Scientist: The target is a LacI family DNA-binding transcriptional regulator from Selenomonadaceae.

Target sequence: MTQKLTIQDIANLAGVAKSTVSRYLNNGYVSKEKAMLIDKVIRETGYKSNFFAKRLKTKQSKLIGIVMPRLDSFSAGKLLTGFNIILQQMGYQALILISELNSQKELDNISQLIQQGVDGIIVDSININDNHLKLINQANIPIIFTGQSHDKLTYSPCLNAGDSWIQTILAY

Starting minibinder: MSKPKAFYAEVSDEEAVYNGAALAVALIQLFNGGEVDHEKFFEAVKKAGEEAGEEETEDILEDIRFFAEKIQEYLDE

In silico complex, binder last:
Amino acid sequence: MTQKLTIQDIANLAGVAKSTVSRYLNNGYVSKEKAMLIDKVIRETGYKSNFFAKRLKTKQSKLIGIVMPRLDSFSAGKLLTGFNIILQQMGYQALILISELNSQKELDNISQLIQQGVDGIIVDSININDNHLKLINQANIPIIFTGQSHDKLTYSPCLNAGDSWIQTILAY
Amino acid sequence: MSKPKAFYAEVSDEEAVYNGAALAVALIQLFNGGEVDHEKFFEAVKKAGEEAGEEETEDILEDIRFFAEKIQEYLDE
Repeated sequence: MTQKLTIQDIANLAGVAKSTVSRYLNNGYVSKEKAMLIDKVIRETGYKSNFFAKRLKTKQSKLIGIVMPRLDSFSAGKLLTGFNIILQQMGYQALILISELNSQKELDNISQLIQQGVDGIIVDSININDNHLKLINQANIPIIFTGQSHDKLTYSPCLNAGDSWIQTILAY
Repeated sequence: MSKPKAFYAEVSDEEAVYNGAALAVALIQLFNGGEVDHEKFFEAVKKAGEEAGEEETEDILEDIRFFAEKIQEYLDE
């Protein structure tokens, strides 16, 4: 029976967080001290990462969906400005749908964007409810929500260390 | 078993340009499996926020790096 090591196993052996090992393997920032610990464990165990092979399988539309409740709020234009600058540099185009402060339209807009084959969605939501959670469970693309918080939001243990700006929504 | 597919992030009126840029980087990182050169985007983010009258702080850029780390954790679990 195979005994392939996981990223968690490497993190345990190196005495660092799993996220730190992941960043090391993806050429992200890791302190020199932690990089040395991880590198030592990788050399000693012969661990081989598969994460680089996965990204070659992604079928990209180069479309990003944005769902907004309205465009005339204080922050909407600024938010879209920041979003668009990055998208243009990465060669993405935005599809912007307006929900008009209507939860059902918001859900319909998210569903339409998924059906259009966008690579990801940002939703400035007025109310996250159980129907949103159902859509998240069925989605095969990343979705980031902003706007009003929801008491059913659940943190991943990896992100429950405090002062996190981005939180995870775990589908029920 | 399955990885989280959705995230929540707060946006403030005072930093909305910075937050929008950070959300776009995060979304692309999530889709591409973590292959994003975050340092390349920092200058564009700073310039956009300054042009919008948002106060630049090193704390915002460090927060973007920290959240890139958290996103990568999700991708690898």

Colleague: All structures and outcomes here are computed predictions, and real binding may differ.

Scientist: Would A9G with I28T be worth keeping in the binder?

Colleague: No, predicted binding declines. Strand residue A9 hydrogen-bonds to the target's F145 and T146, whereas glycine makes no steady contact, perhaps because it loosens the strand. T28, in the first helix, still meets target M90 and Y92. The starting sequence remains the working design.

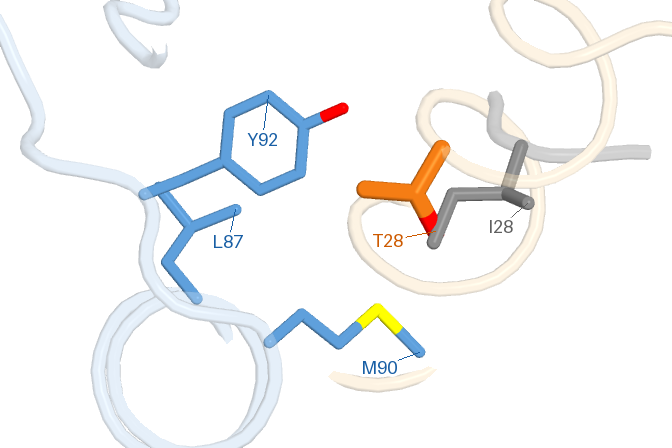
I28T near target L87, M90 and Y92, with the old side chain overlaid in gray, the new in orange and target residues in blue. Only one of the repeated predictions is pictured each time, with dashes for its possible hydrogen bonds; the text counts only contacts that most of the models share.

Scientist: Is the variant with A9V and A26L a weaker or stronger partner?

Colleague: Stronger, the prediction says, so it becomes the working design. V9 keeps the strand's hydrogen bonds and trades target I166 for I144, which helix residue L26 also packs against where alanine only grazed it. Covering this nonpolar patch plausibly helps, though the binder shifts and neither replacement is isolated.

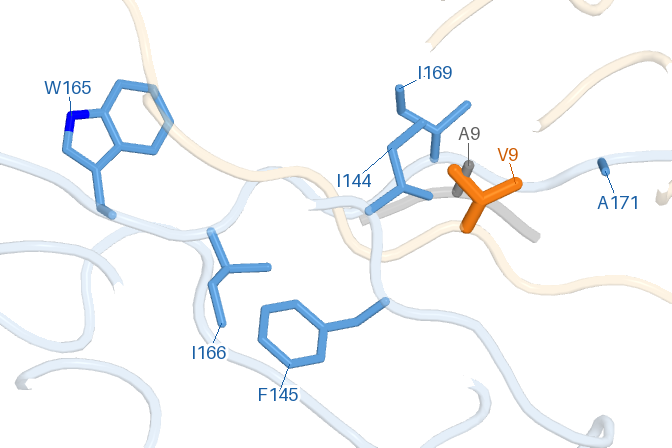
A9V near target I144, F145 and I166.

Scientist: Would L27S with F31T make the binder better?

Colleague: Probably not; predicted binding looks unchanged, so neither is kept. In the first helix, L27 nestles among target residues including I64, I122 and I144, while serine reaches only I122. T31 loses phenylalanine's contacts with target Q60 and P142 but hydrogen-bonds to the D119 backbone. Loss and gain may cancel.

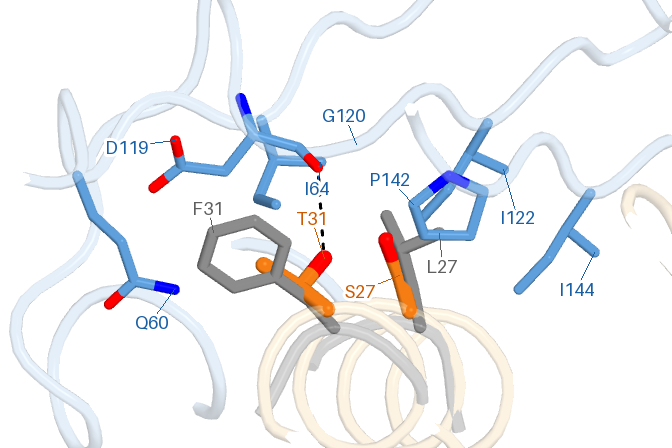
L27S and F31T near target I64, D119 and I122.

Scientist: Tell me what L27F with E35Y does to affinity.

Colleague: It lowers predicted affinity sharply. F27 loses the target's I121, I122 and P142, and the binder shifts, suggesting the ring fits poorly. Loop residue 35 gains contact with target N27 and G28.

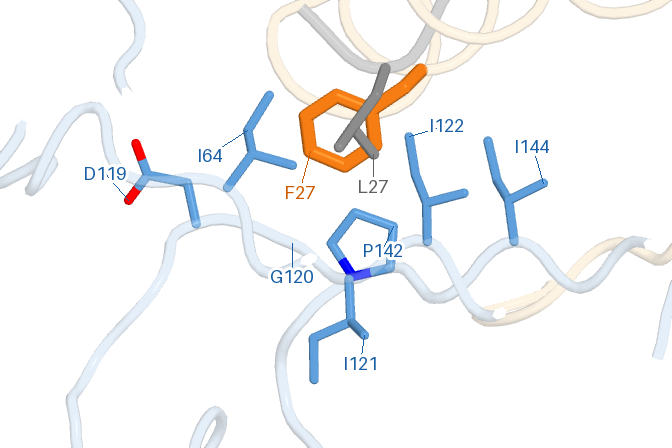
L27F near target I64, G120 and I144.

Scientist: If we swap in F7V and V17Q, does the binder hold on any differently?

Colleague: Yes, its modelled hold is far weaker. V7 retains the strand's backbone bonds to target I143 and F145, and helix residue Q17 still meets target K78 and T81. The binder shifts, but these preserved contacts don't explain the drop.

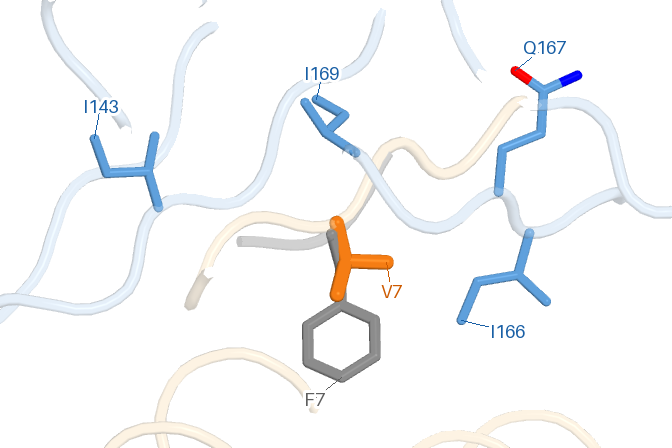
F7V near target I143, I166 and I169.

Scientist: Will the target be bound less tightly after L27F with E35L?

Colleague: Yes, much less tightly in the prediction. Neither E35 nor L35 makes steady contact, while F27 loses target I64, I121 and P142. Both variants with F27 fall steeply, which suggests the ring is too bulky for this hollow.

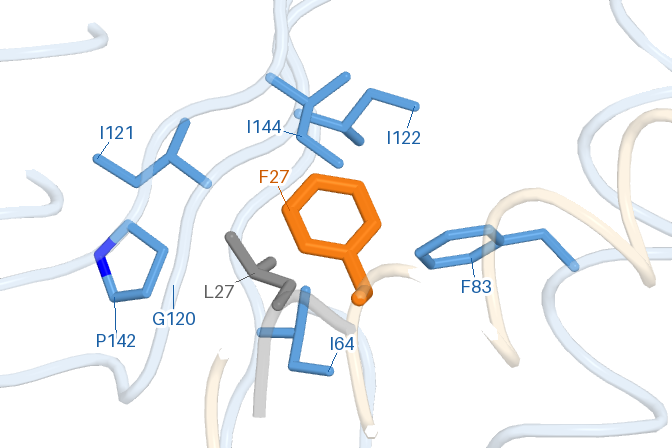
L27F near target G120, I122 and I144.

Scientist: Would K5R with F67L be worth adopting?

Colleague: No, binding is expected to decline. Strand residue K5 contacts target I136 and hydrogen-bonds to the N137 and I143 backbones; arginine only brushes the surface. L67, in the third helix, gains target I166, apparently too little to compensate.

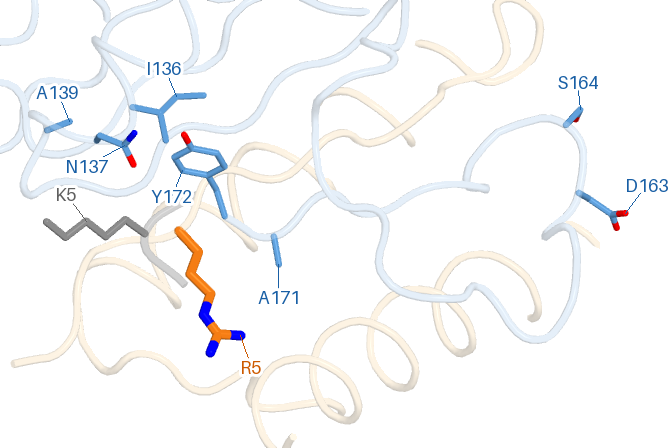
K5R near target I136, N137 and A171.

Scientist: Do V25I and F66Y make a weaker or stronger partner?

Colleague: Weaker, by prediction. Helix residue V25 touches target I86 and M90, but isoleucine keeps only I86, so extra bulk may fit less well. Binder position 66 has no steady contact either way.

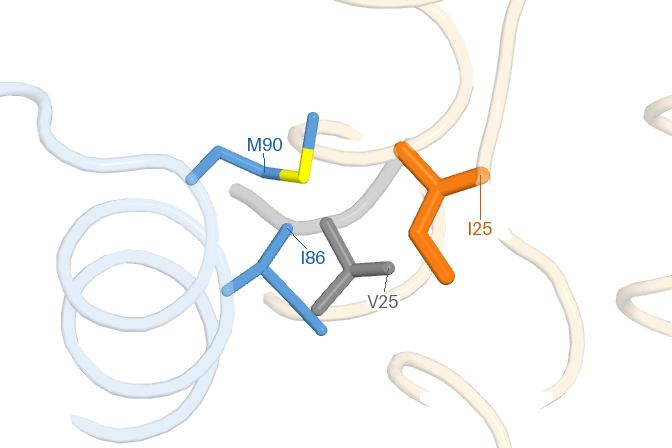
V25I beside target I86 and M90.

Scientist: Would L26D with E35R improve the binder?

Colleague: Probably not; modelled binding looks worse. D26 abandons the target's I144 for a hydrogen bond to Y172, and the binder shifts. A charge likely suits that nonpolar patch poorly. R35, like the glutamate, makes no steady contact.

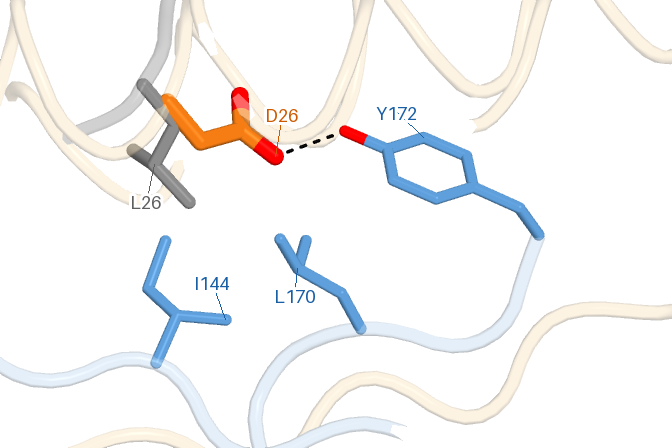
L26D near target I144 and Y172.

Scientist: What do L23T and F31T do to affinity?

Colleague: They raise predicted affinity, giving a new working design. In the first helix, T23 keeps leucine's contacts with target F83, I122 and T146 and adds I144. T31 still touches target D119 and P142, and its backbone now hydrogen-bonds to Q60. Smaller side chains may seat the helix better, but the credit can't be divided.

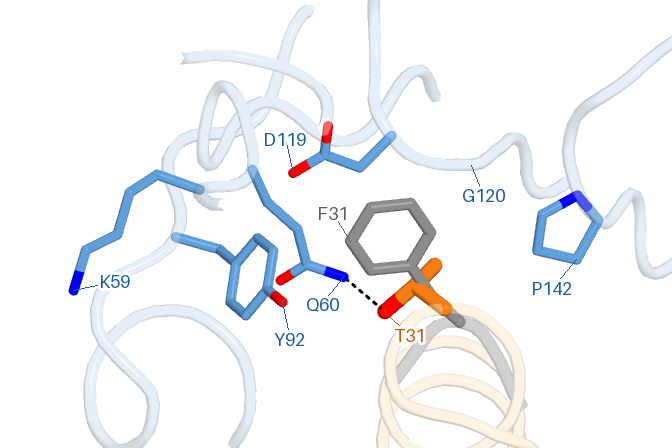
F31T near target Q60, D119 and P142.

Scientist: With Y8K and A52E swapped in, does the hold change?

Colleague: Yes, the predicted hold weakens greatly. Strand residue Y8 lies against target I128, F145, L153 and I169 and hydrogen-bonds to the G147 backbone. Lysine loses that bond and, of those nonpolar partners, keeps only F145, probably a poor substitute for the broad ring. E52, in the second helix, gains firmer contact with target T81.

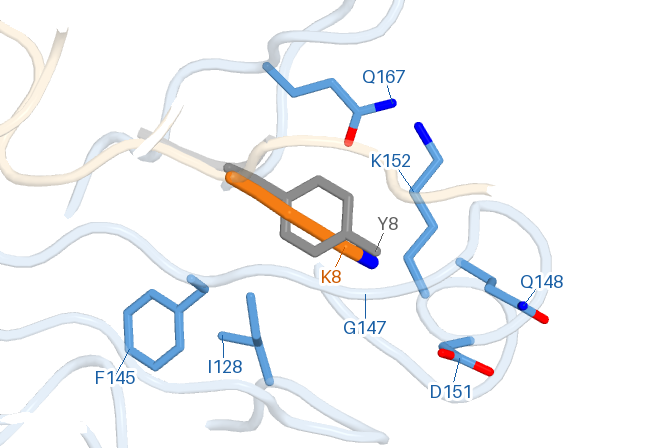
Y8K near target I128, F145 and G147.

Scientist: Is the target bound less tightly after A16P and F66L?

Colleague: Yes, less tightly as modelled. P16 keeps alanine's contacts with target S75 and K78, though proline could strain the first helix. In this working design F66 rests against target D163 and S164, and leucine loses both. Either could be responsible.

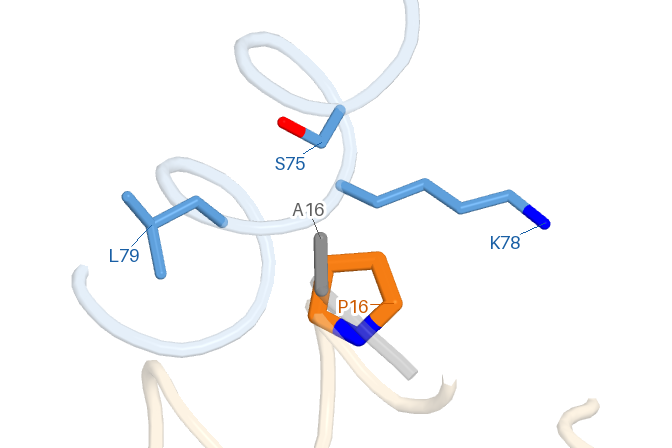
A16P near target S75, K78 and L79.

Scientist: Would S2R with A6F be worth keeping?

Colleague: Not especially; predicted binding barely changes. On the strand, F6 adds target I128, L133 and F145 to alanine's I136 and I169, while R2 loses serine's faint touch on target L170. A ring seems to fit, but more contact brings no evident gain.

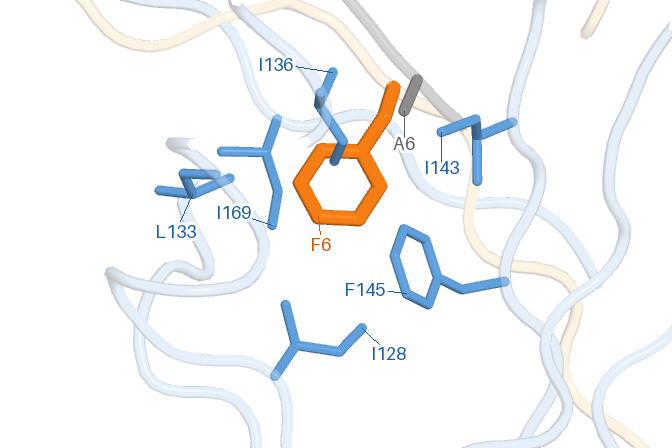
A6F among target I128, L133, I136 and F145.

Scientist: Is the variant with K5R and A24S weaker or stronger?

Colleague: Apparently neither, in the prediction, so it isn't kept. K5 now pairs its backbone with target I169 and touches A171, and arginine does both. Helix residue S24 preserves alanine's contact with target I86. The cost of arginine may depend on how the strand sits.

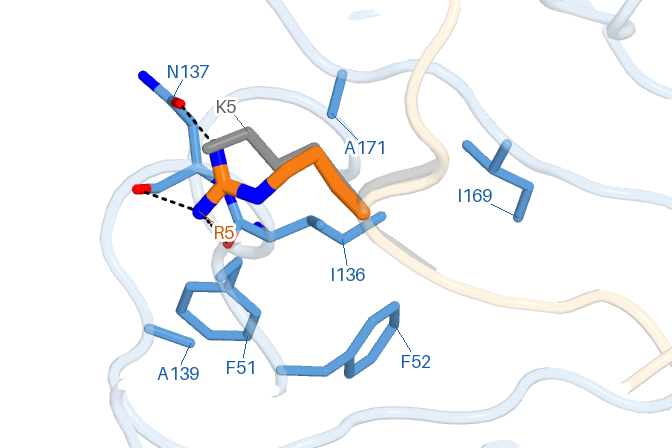
K5R, with the old binder overlaid, near target I169 and A171.

Scientist: Would D13R with I71V make the binder better?

Colleague: Probably not; computed binding is worse. Loop residue D13 touches target F74 and hydrogen-bonds to Q148. Arginine, longer and oppositely charged, does neither, which may explain the decline. V71, in the third helix, also loses a slight contact with target I166.

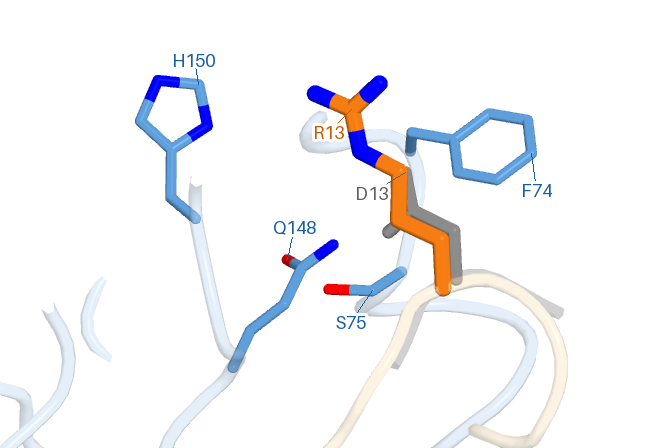
D13R near target F74 and Q148.

Scientist: Tell me what P4N with L26M does to affinity.

Colleague: Predicted affinity stays about level, so neither is kept. Loop residue N4 trades proline's contact with target T168 for hydrogen bonds to the I136, N137 and A139 backbones. M26 keeps target I144 and adds I166. The new bonds may simply replace bonds to water.

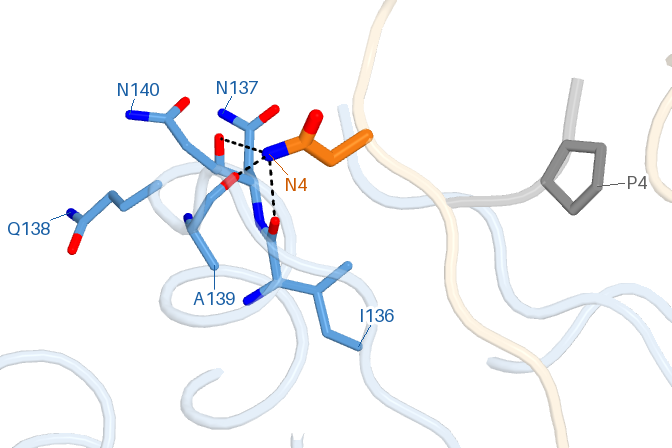
P4N, with the old binder overlaid, near target I136, N137 and A139.

Scientist: Which design is best overall?

Colleague: The one carrying A9V, L23T, A26L and F31T, predicted to bind far better than the start, with a confidently modelled interface.

Final sequence: MSKPKAFYVEVSDEEAVYNGAATAVLLIQLTNGGEVDHEKFFEAVKKAGEEAGEEETEDILEDIRFFAEKIQEYLDE

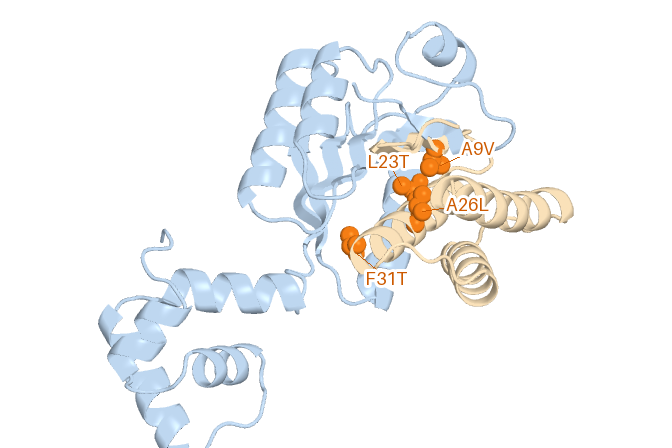
The final complex, with the target pale blue, the binder pale orange and changed side chains as orange spheres.

Scientist: What does this target want from a binder?

Colleague: The predictions favor a binder strand, residues 5 to 10, pairing with the target's backbone around F145 and W165 to I169. They favor tyrosine at binder position 8 against the nonpolar patch, valine at 9 and aspartate at 13 beside target Q148.

On the first helix, they favor threonines at 23 and 31, valine at 25 against target I86 and M90, leucine or methionine at 26 against I144, and leucine at 27 beside I64 and I122, although serine there is tolerated alongside T31.

The clearest thing to avoid is phenylalanine at 27. Variants with glycine at 9, proline at 16, charges at 8 or 26, arginine at 13, or F7V with V17Q also fare worse in the predictions, though paired replacements leave individual blame uncertain.